# Designing a minibinder against a PqqD family protein

The target is a PqqD family protein from Pseudazoarcus pumilus.

Target sequence: MSSSGSNRGIAYVFRPDVVATLVEDGAVLLDLDSKYFYSANQGAWQVLMPFETGATFGQIREHCRLLGADEADLVAVDGICEQLLADTLIEPIEGDCPPLSVEGGDWAFPTFEKHREPLQKIMASAFDPSIPLAE

Starting binder: RLSAKTREKIRRMIRRFRRIAGDNDALLIALLAFYAEEIREIAEENGDGDLSDAEIVKLAISIIRQ

Co-folded model of the target and the binder:
């Protein structure tokens, strides 16, 4: 068993309005309700990806440790998980969480950055409203 | 399954957003997320059923990656 021995912790999943996906240089996480978005590197993706199907924070820590995370990395992993809760990007699951079975990738110190302004404000400053979006 | 008409409207939005985002796929996907309600309205007009905004954005991302 590759979990950190805490299958009894609270399991979380992304809210239905949250989309997380890989991009060329890492990953992006989108909150379609608040219109904030977050950038992530490949290390942070390893923290985010398990929440697609559900994971406990203990499972996330063990996943990252097995990929090569050291103690400083794991402090950052914990910080990302706490931010996901604080910004209401994940919600608890009732019932048992299955063992984490995800394909890992290369490890890097995880970086996860919330953009300071909601996307709506960025769009208003950059977008020409005279151009139709869909025809 | 999306209709051909809905897919074509989404492709037009992607091309327009690509002009804004350039090679920045994160910004492109963020633009799609910003306009998810409008994409969903297009899908409903074309009879593609009740999809959530998240489902629409995920389908649009899959179109980008074709």
């Amino acid at each position: 068993m590759s979990s950190s021995g805490s299958n009894r912790g609270i399991a979380y999943v992304f809210r239905p309005d949250v989309v997380a996906t890989l991009v060329e240089d890492g990953a992006v996480l989108l909150d379609l309700d608040s219109k904030y978005f977050y950038s992530a590197n490949q290390g942070a993706w390893q923290v985010l990806m398990p929440f697609e199907t559900g994971a406990t924070f203990g499972q996330i820590r063990e996943h990252c440790r097995l990929l090569g995370a050291d103690e400083a990395d794991l402090v950052a992993v914990d910080g990302i998980c706490e931010q996901l809760l604080a910004d209401t990007l994940i919600e608890p699951i009732e019932g048992d969480c299955p063992p984490l079975s995800v394909e890992g990738g290369d490890w890097a110190f995880p970086t996860f950055e919330k953009h300071r302004e909601p996307l709506q404000k960025i769009m208003a400053s950059a977008f020409d409203p005279s151009i139709p979006l869909a025809e | 399954r999306l209709s051909a008409k809905t897919r074509e409207k989404i492709r037009r939005m992607i091309r327009r957003f690509r002009r804004i985002a350039g090679d920045n796929d994160a910004l492109l996907i963020a633009l799609l997320a910003f306009y998810a309600e409008e994409i969903r309205e297009i899908a409903e007009e074309n009879g593609d059923g009740d999809l959530s905004d998240a489902e629409i954005v995920k389908l649009a991302i899959s179109i980008i990656r074709q």

However plausible they seem, all structures and binding effects here are computed predictions, not measurements.

1. What happens on changing the binder's phenylalanine 34 to tyrosine, in helix 2? Prediction: the substitution is neutral, and the starting design remains the reference. With or without the added hydroxyl, the binder cannot be placed reliably on the target.

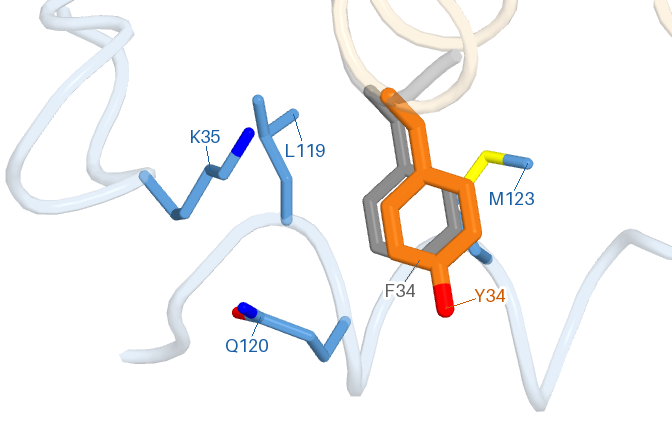
Phenylalanine 34 to tyrosine, with the old side chain gray, the new one orange, and target Lys35, Leu119, Gln120 and Met123 blue. Only one of the repeated predictions is pictured each time, with dashes for its possible hydrogen bonds; some don't hold up in repeat predictions, and the text doesn't count them.

2. Does changing lysine 9 to arginine, in helix 1, make a difference? Prediction: essentially none. The positive charge is preserved, and the binder's placement stays uncertain.

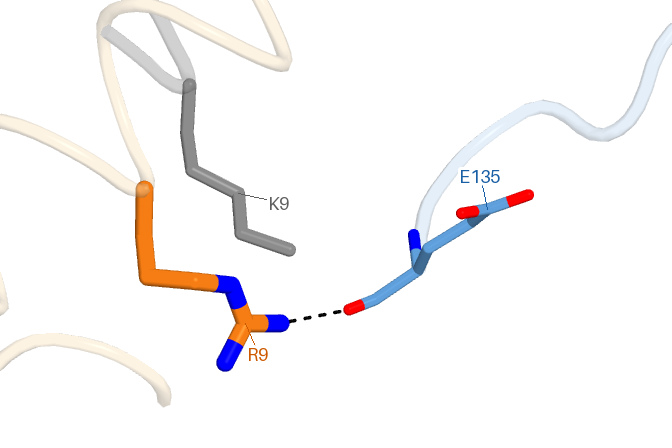
Lysine 9 to arginine, with target Glu135.

3. What about combining phenylalanine 34 to tyrosine, leucine 51 to tyrosine in a loop, and lysine 58 to arginine in helix 3? Prediction: the modelled interface improves greatly, and this candidate becomes the reference. The binder now has a defined position. Its Tyr34 rests against target Leu119 and Gln120, while Tyr51 makes no lasting contact. Arg58, whose guanidinium offers several hydrogen-bond donors, bonds to the backbone of target Pro16 and Val18 and lies against Val19. Tyr34 was insufficient alone, but no single substitution can take the credit.

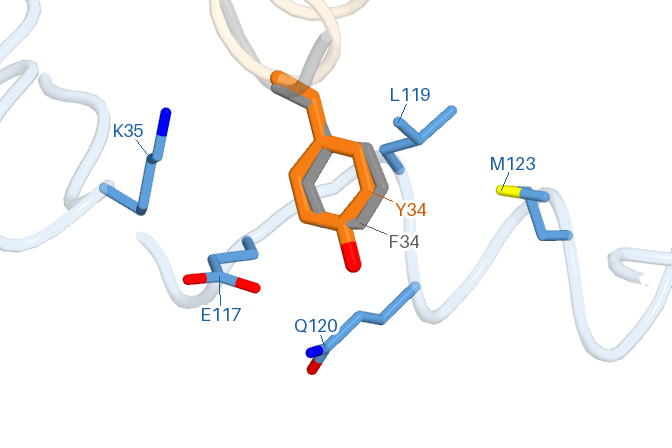
Phenylalanine 34 to tyrosine, with target Lys35, Glu117, Leu119, Gln120 and Met123.

4. How does aspartate 25 to glutamate, in helix 2, fare? Prediction: it is beneficial and joins the reference. Asp25 only grazes target Val23, whereas Glu25 settles against it, probably because the extra methylene adds reach without changing the charge. The gain comes although binder Arg58 loses its hydrogen bond to target Pro16.

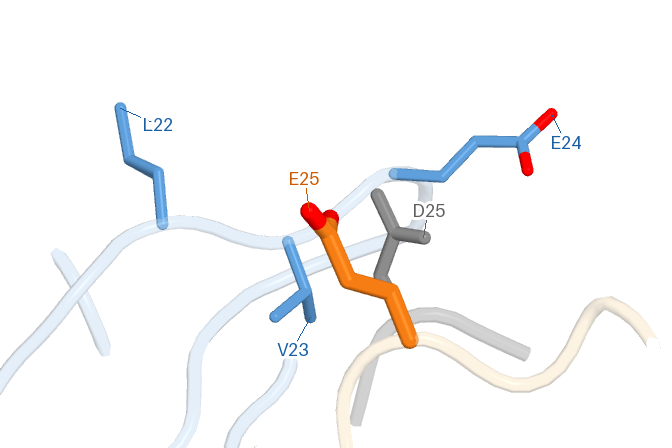
Aspartate 25 to glutamate, with target Leu22, Val23 and Glu24.

5. What follows from isoleucine 29 to tryptophan in helix 2, with alanine 54 to tyrosine and valine 57 to aspartate in helix 3? Prediction: the modelled interface deteriorates severely, and the binder loses its defined position. In the reference, Ile29 skims target Thr21, Val23, Val28 and Leu30, Ala54 skims Pro16, Val19 and Leu32, and Val57 sits on Val19 and Leu32. Bulky rings may crowd this largely nonpolar surface, and a carboxylate may be costly to bury there, but these effects cannot be separated.

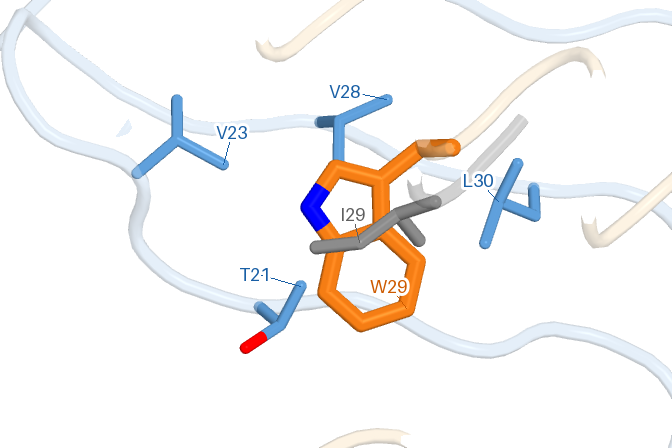
Isoleucine 29 to tryptophan, superimposed on the earlier design's pose, with target Thr21, Val23, Val28 and Leu30.

6. Suppose arginine 15 to glutamate and arginine 16 to asparagine, in helix 1, accompany arginine 58 to histidine? Prediction: the combination is neutral, so the reference stands. Position 15 has no stable contact either way, and Asn16 gives up only a faint touch on target Leu133. His58 stays against target Val19 without bonding to Val18, while binder Tyr34 gains contact with target Lys35. The Arg58 hydrogen bond thus appears dispensable in this setting.

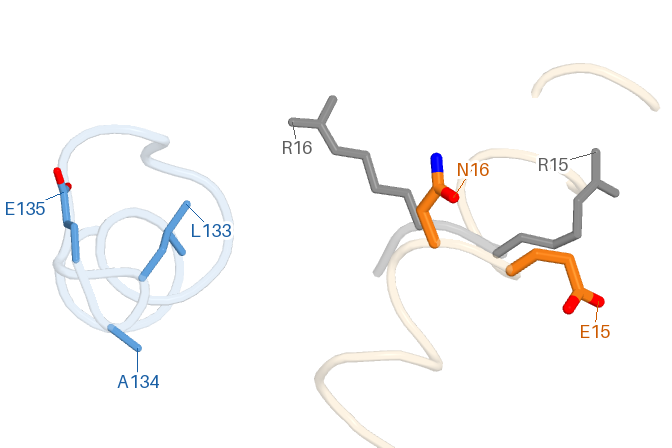
Arginine 16 to asparagine and arginine 15 to glutamate, with target Leu133, Ala134 and Glu135.

7. What does valine 57 to proline do? Prediction: it is deleterious. Position 57 leaves target Val19 and Leu32 for Thr21, and the binder shifts. New contacts form with target Met123 and Phe37, but binder Glu25 and Arg58 lose their partners. Proline lacks a backbone NH, so it may distort helix 3 as well as removing valine's hydrophobic fit.

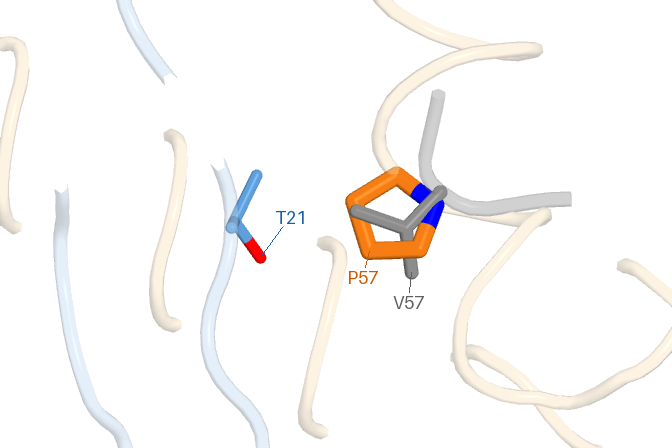
Valine 57 to proline, with the old binder superimposed on the new pose beside target Thr21.

8. How do arginine 12 to lysine and arginine 16 to leucine, in helix 1, combine with tyrosine 35 to valine in helix 2? Prediction: the modelled interface deteriorates. Arg12 lies against target Glu135 and hydrogen-bonds to its backbone, and the shorter Lys12 does neither. Position 16 loses only a marginal contact, and binder position 35 has none to lose. Losing Arg12 is therefore a likely cause, though it is not tested alone.

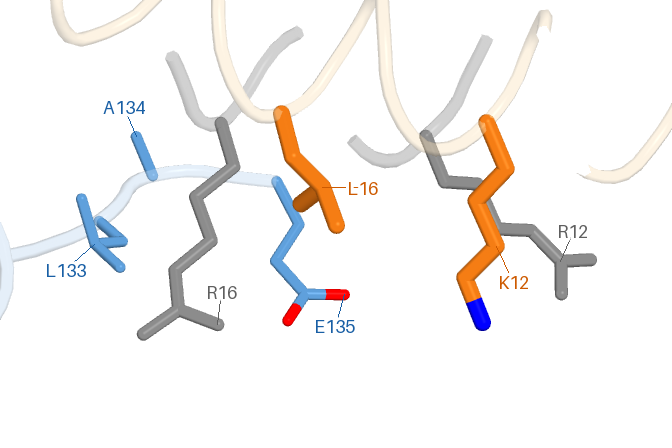
Arginine 16 to leucine and arginine 12 to lysine, with target Leu133, Ala134 and Glu135.

9. What is the effect of arginine 65 to leucine, in helix 3? Prediction: it is strongly deleterious. Arg65 hydrogen-bonds to target Thr21 and the backbone of Leu22. Leucine's side chain can make neither bond and finds no steady partner, and a new contact between binder Ile29 and target Thr21 does not compensate. Arg65 seems to anchor the helix to this target strand.

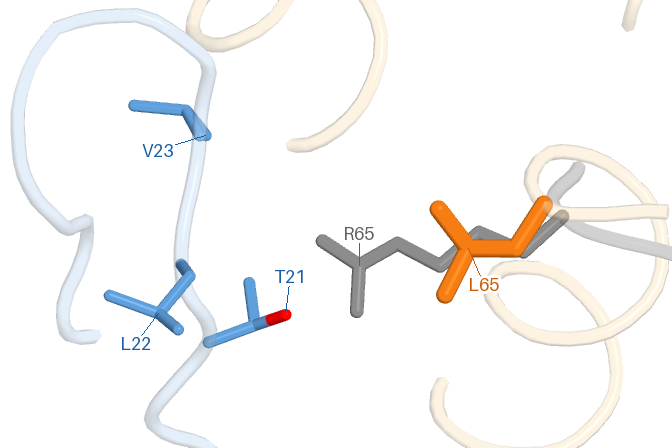
Arginine 65 to leucine, with target Thr21, Leu22 and Val23.

10. And leucine 27 to glutamine, in helix 2? Prediction: the modelled interface is about as good as before, and the reference is retained. Leu27 has no regular partner, and Gln27 merely brushes target Ala126. Contacts appear elsewhere, including a salt bridge from binder Asp53 to target Lys35, but why they bring no gain is unclear.

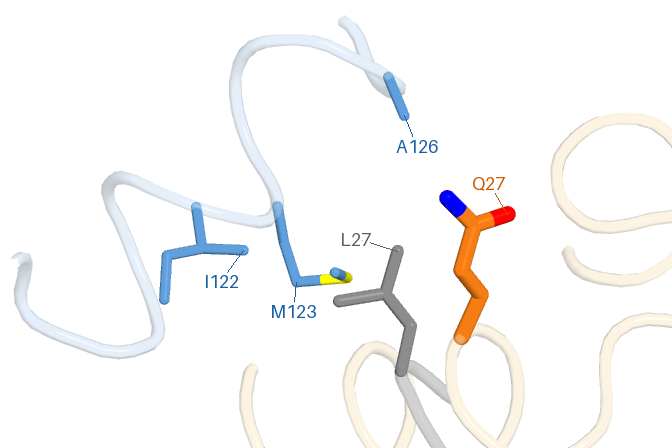
Leucine 27 to glutamine, with target Ile122, Met123 and Ala126.

11. What if arginine 16 to lysine and isoleucine 20 to leucine, in helix 1, join arginine 65 to leucine? Prediction: together they are deleterious. Lys16 bonds to the backbone of target Pro132 and Leu20 meets Phe127, but the Arg65 hydrogen bonds vanish again. Binder Glu25 also approaches the like-charged target Glu24. The added contacts may offset part of the loss.

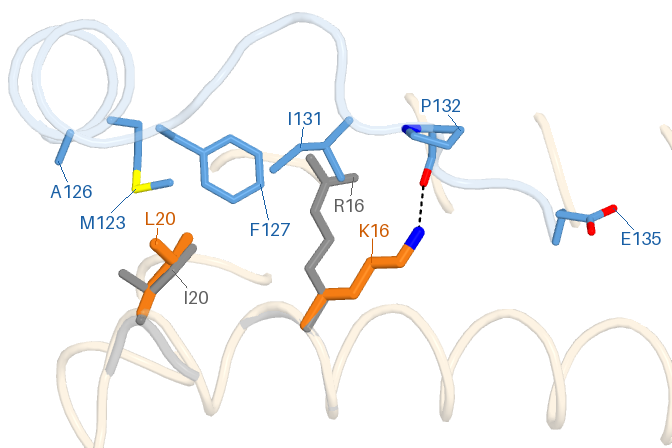
Arginine 16 to lysine and isoleucine 20 to leucine, with the old binder superimposed on the new pose near target Ala126, Phe127 and Pro132.

12. Where do isoleucine 20 to methionine and, in helix 2, alanine 26 to leucine and arginine 40 to histidine lead? Prediction: the result is neutral, and none is kept. Met20 lies against target Ala126 and Phe127, and Leu26 against Val28 and Phe37, where their predecessors made only glancing contacts. Position 40 stays uninvolved. Backbone hydrogen bonds to target Lys35 appear, but binder Glu25 leaves target Val23, so gains and losses may cancel.

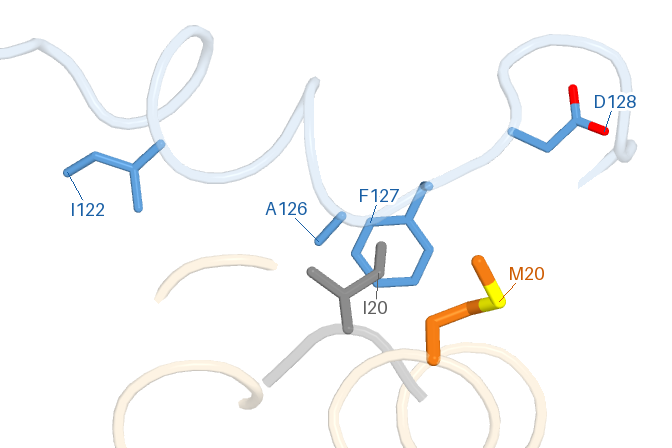
Isoleucine 20 to methionine, with target Ile122, Ala126, Phe127 and Asp128.

13. What comes of alanine 33 to glycine, in helix 2? Prediction: the modelled interface improves greatly, making this candidate the reference. Ala33 rests on target Leu30. With its methyl gone, the backbones of Gly33 and Tyr34 hydrogen-bond to target Lys35, and binder Ile29 settles onto target Thr21 and Leu30. Glycine usually destabilizes helices, but here it may allow a closer approach. Similar bonds bring no net gain in candidate 12, so the overall fit probably matters too.

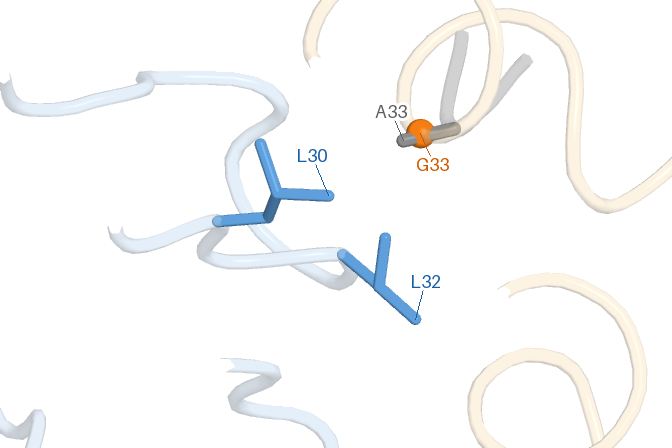
Alanine 33 to glycine, with target Leu30 and Leu32.

14. How does the binder respond to glutamate 25 to threonine, alanine 26 to phenylalanine and valine 57 to leucine? Prediction: the set is strongly deleterious. Thr25 scarcely reaches target Val23, Phe26 spreads over Val28, Phe37 and Ser39, and Leu57 keeps valine's partners. Binder Ile29 loses target Leu30, and Gly33 loses its bond to Lys35. Added bulk may undo the close fit, though no substitution can be singled out.

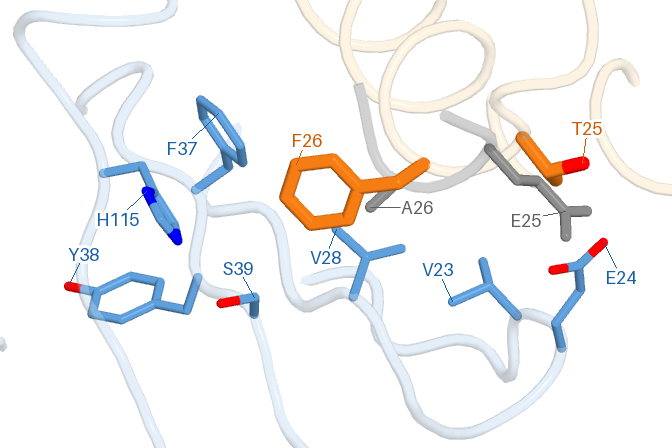
Alanine 26 to phenylalanine and glutamate 25 to threonine, with target Val23, Val28, Phe37 and Ser39.

15. What about alanine 30 to tyrosine and tyrosine 34 to glutamate, in helix 2, plus arginine 65 to leucine? Prediction: the modelled interface deteriorates sharply. Tyr30 keeps alanine's contact with target Phe37 and adds Leu119 and Met123. However, Glu34 loses tyrosine's hold on target Lys35 and Leu119, and the hydrogen bonds from binder positions 33 and 65 disappear. Leu65 is already predicted to be harmful alone, so the others' share is uncertain.

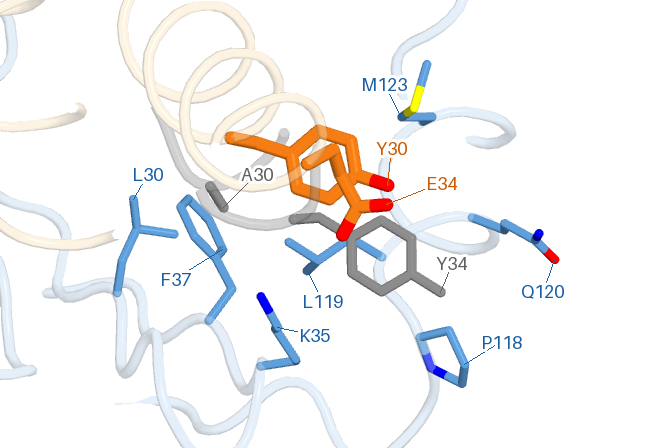
Alanine 30 to tyrosine and tyrosine 34 to glutamate, with target Lys35, Phe37, Leu119 and Met123.

16. Does glutamate 8 to arginine, in helix 1, change anything? Prediction: the charge reversal is neutral and is not kept. Binder Arg16 gains contact with target Glu135, but neither side chain at position 8 engages the target steadily, which probably explains the tolerance.

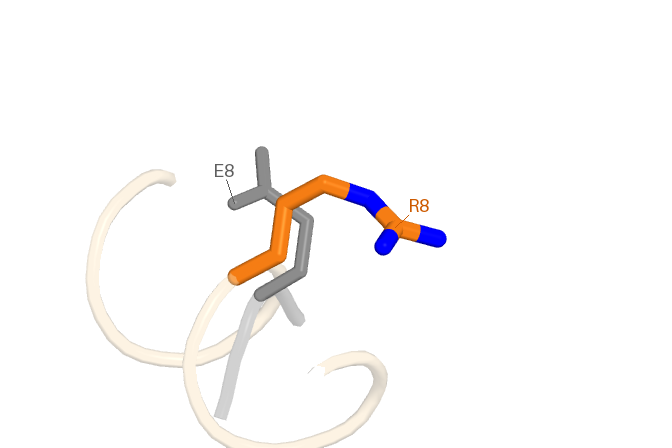
Glutamate 8 to arginine, with no target residue near enough to draw.

The best design overall is candidate 13, predicted to be far better than the start and to form a confidently modelled interface. It carries Glu25, Gly33, Tyr34, Tyr51 and Arg58.

Final binder: RLSAKTREKIRRMIRRFRRIAGDNEALLIALLGYYAEEIREIAEENGDGDYSDAEIVRLAISIIRQ

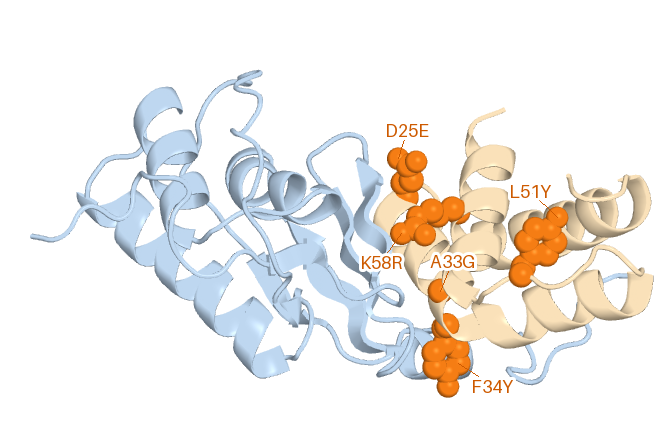
The final complex, with the target pale blue, the binder pale orange, and side chains that differ from the start as orange spheres.

Along the target's strands, the predictions favor binder Arg65 for hydrogen bonds to Thr21 and Leu22, with compact, nonpolar Val57 on Val19 and Leu32 and Ile61 on Thr21. Arg58 bonds to the backbone of target Val18, though histidine appears tolerated.

In helix 2, they favor a close fit: Glu25 reaching target Val23, Ile29 on Thr21 and Leu30, small Ala30 on Phe37, Gly33 bonding to Lys35, and aromatic Tyr34 against Lys35 and Leu119. In helix 1, Arg12 seems worth keeping for target Glu135, while hydrophobic Met13, Phe17 and Ile20 cover target Leu133, Phe127 and Ile122.

The predictions argue most directly against leucine at binder position 65 and proline at 57. Less certainly, because these come in combinations, they also disfavor large rings at 26, 29 or 54 and acidic side chains at 34 or 57.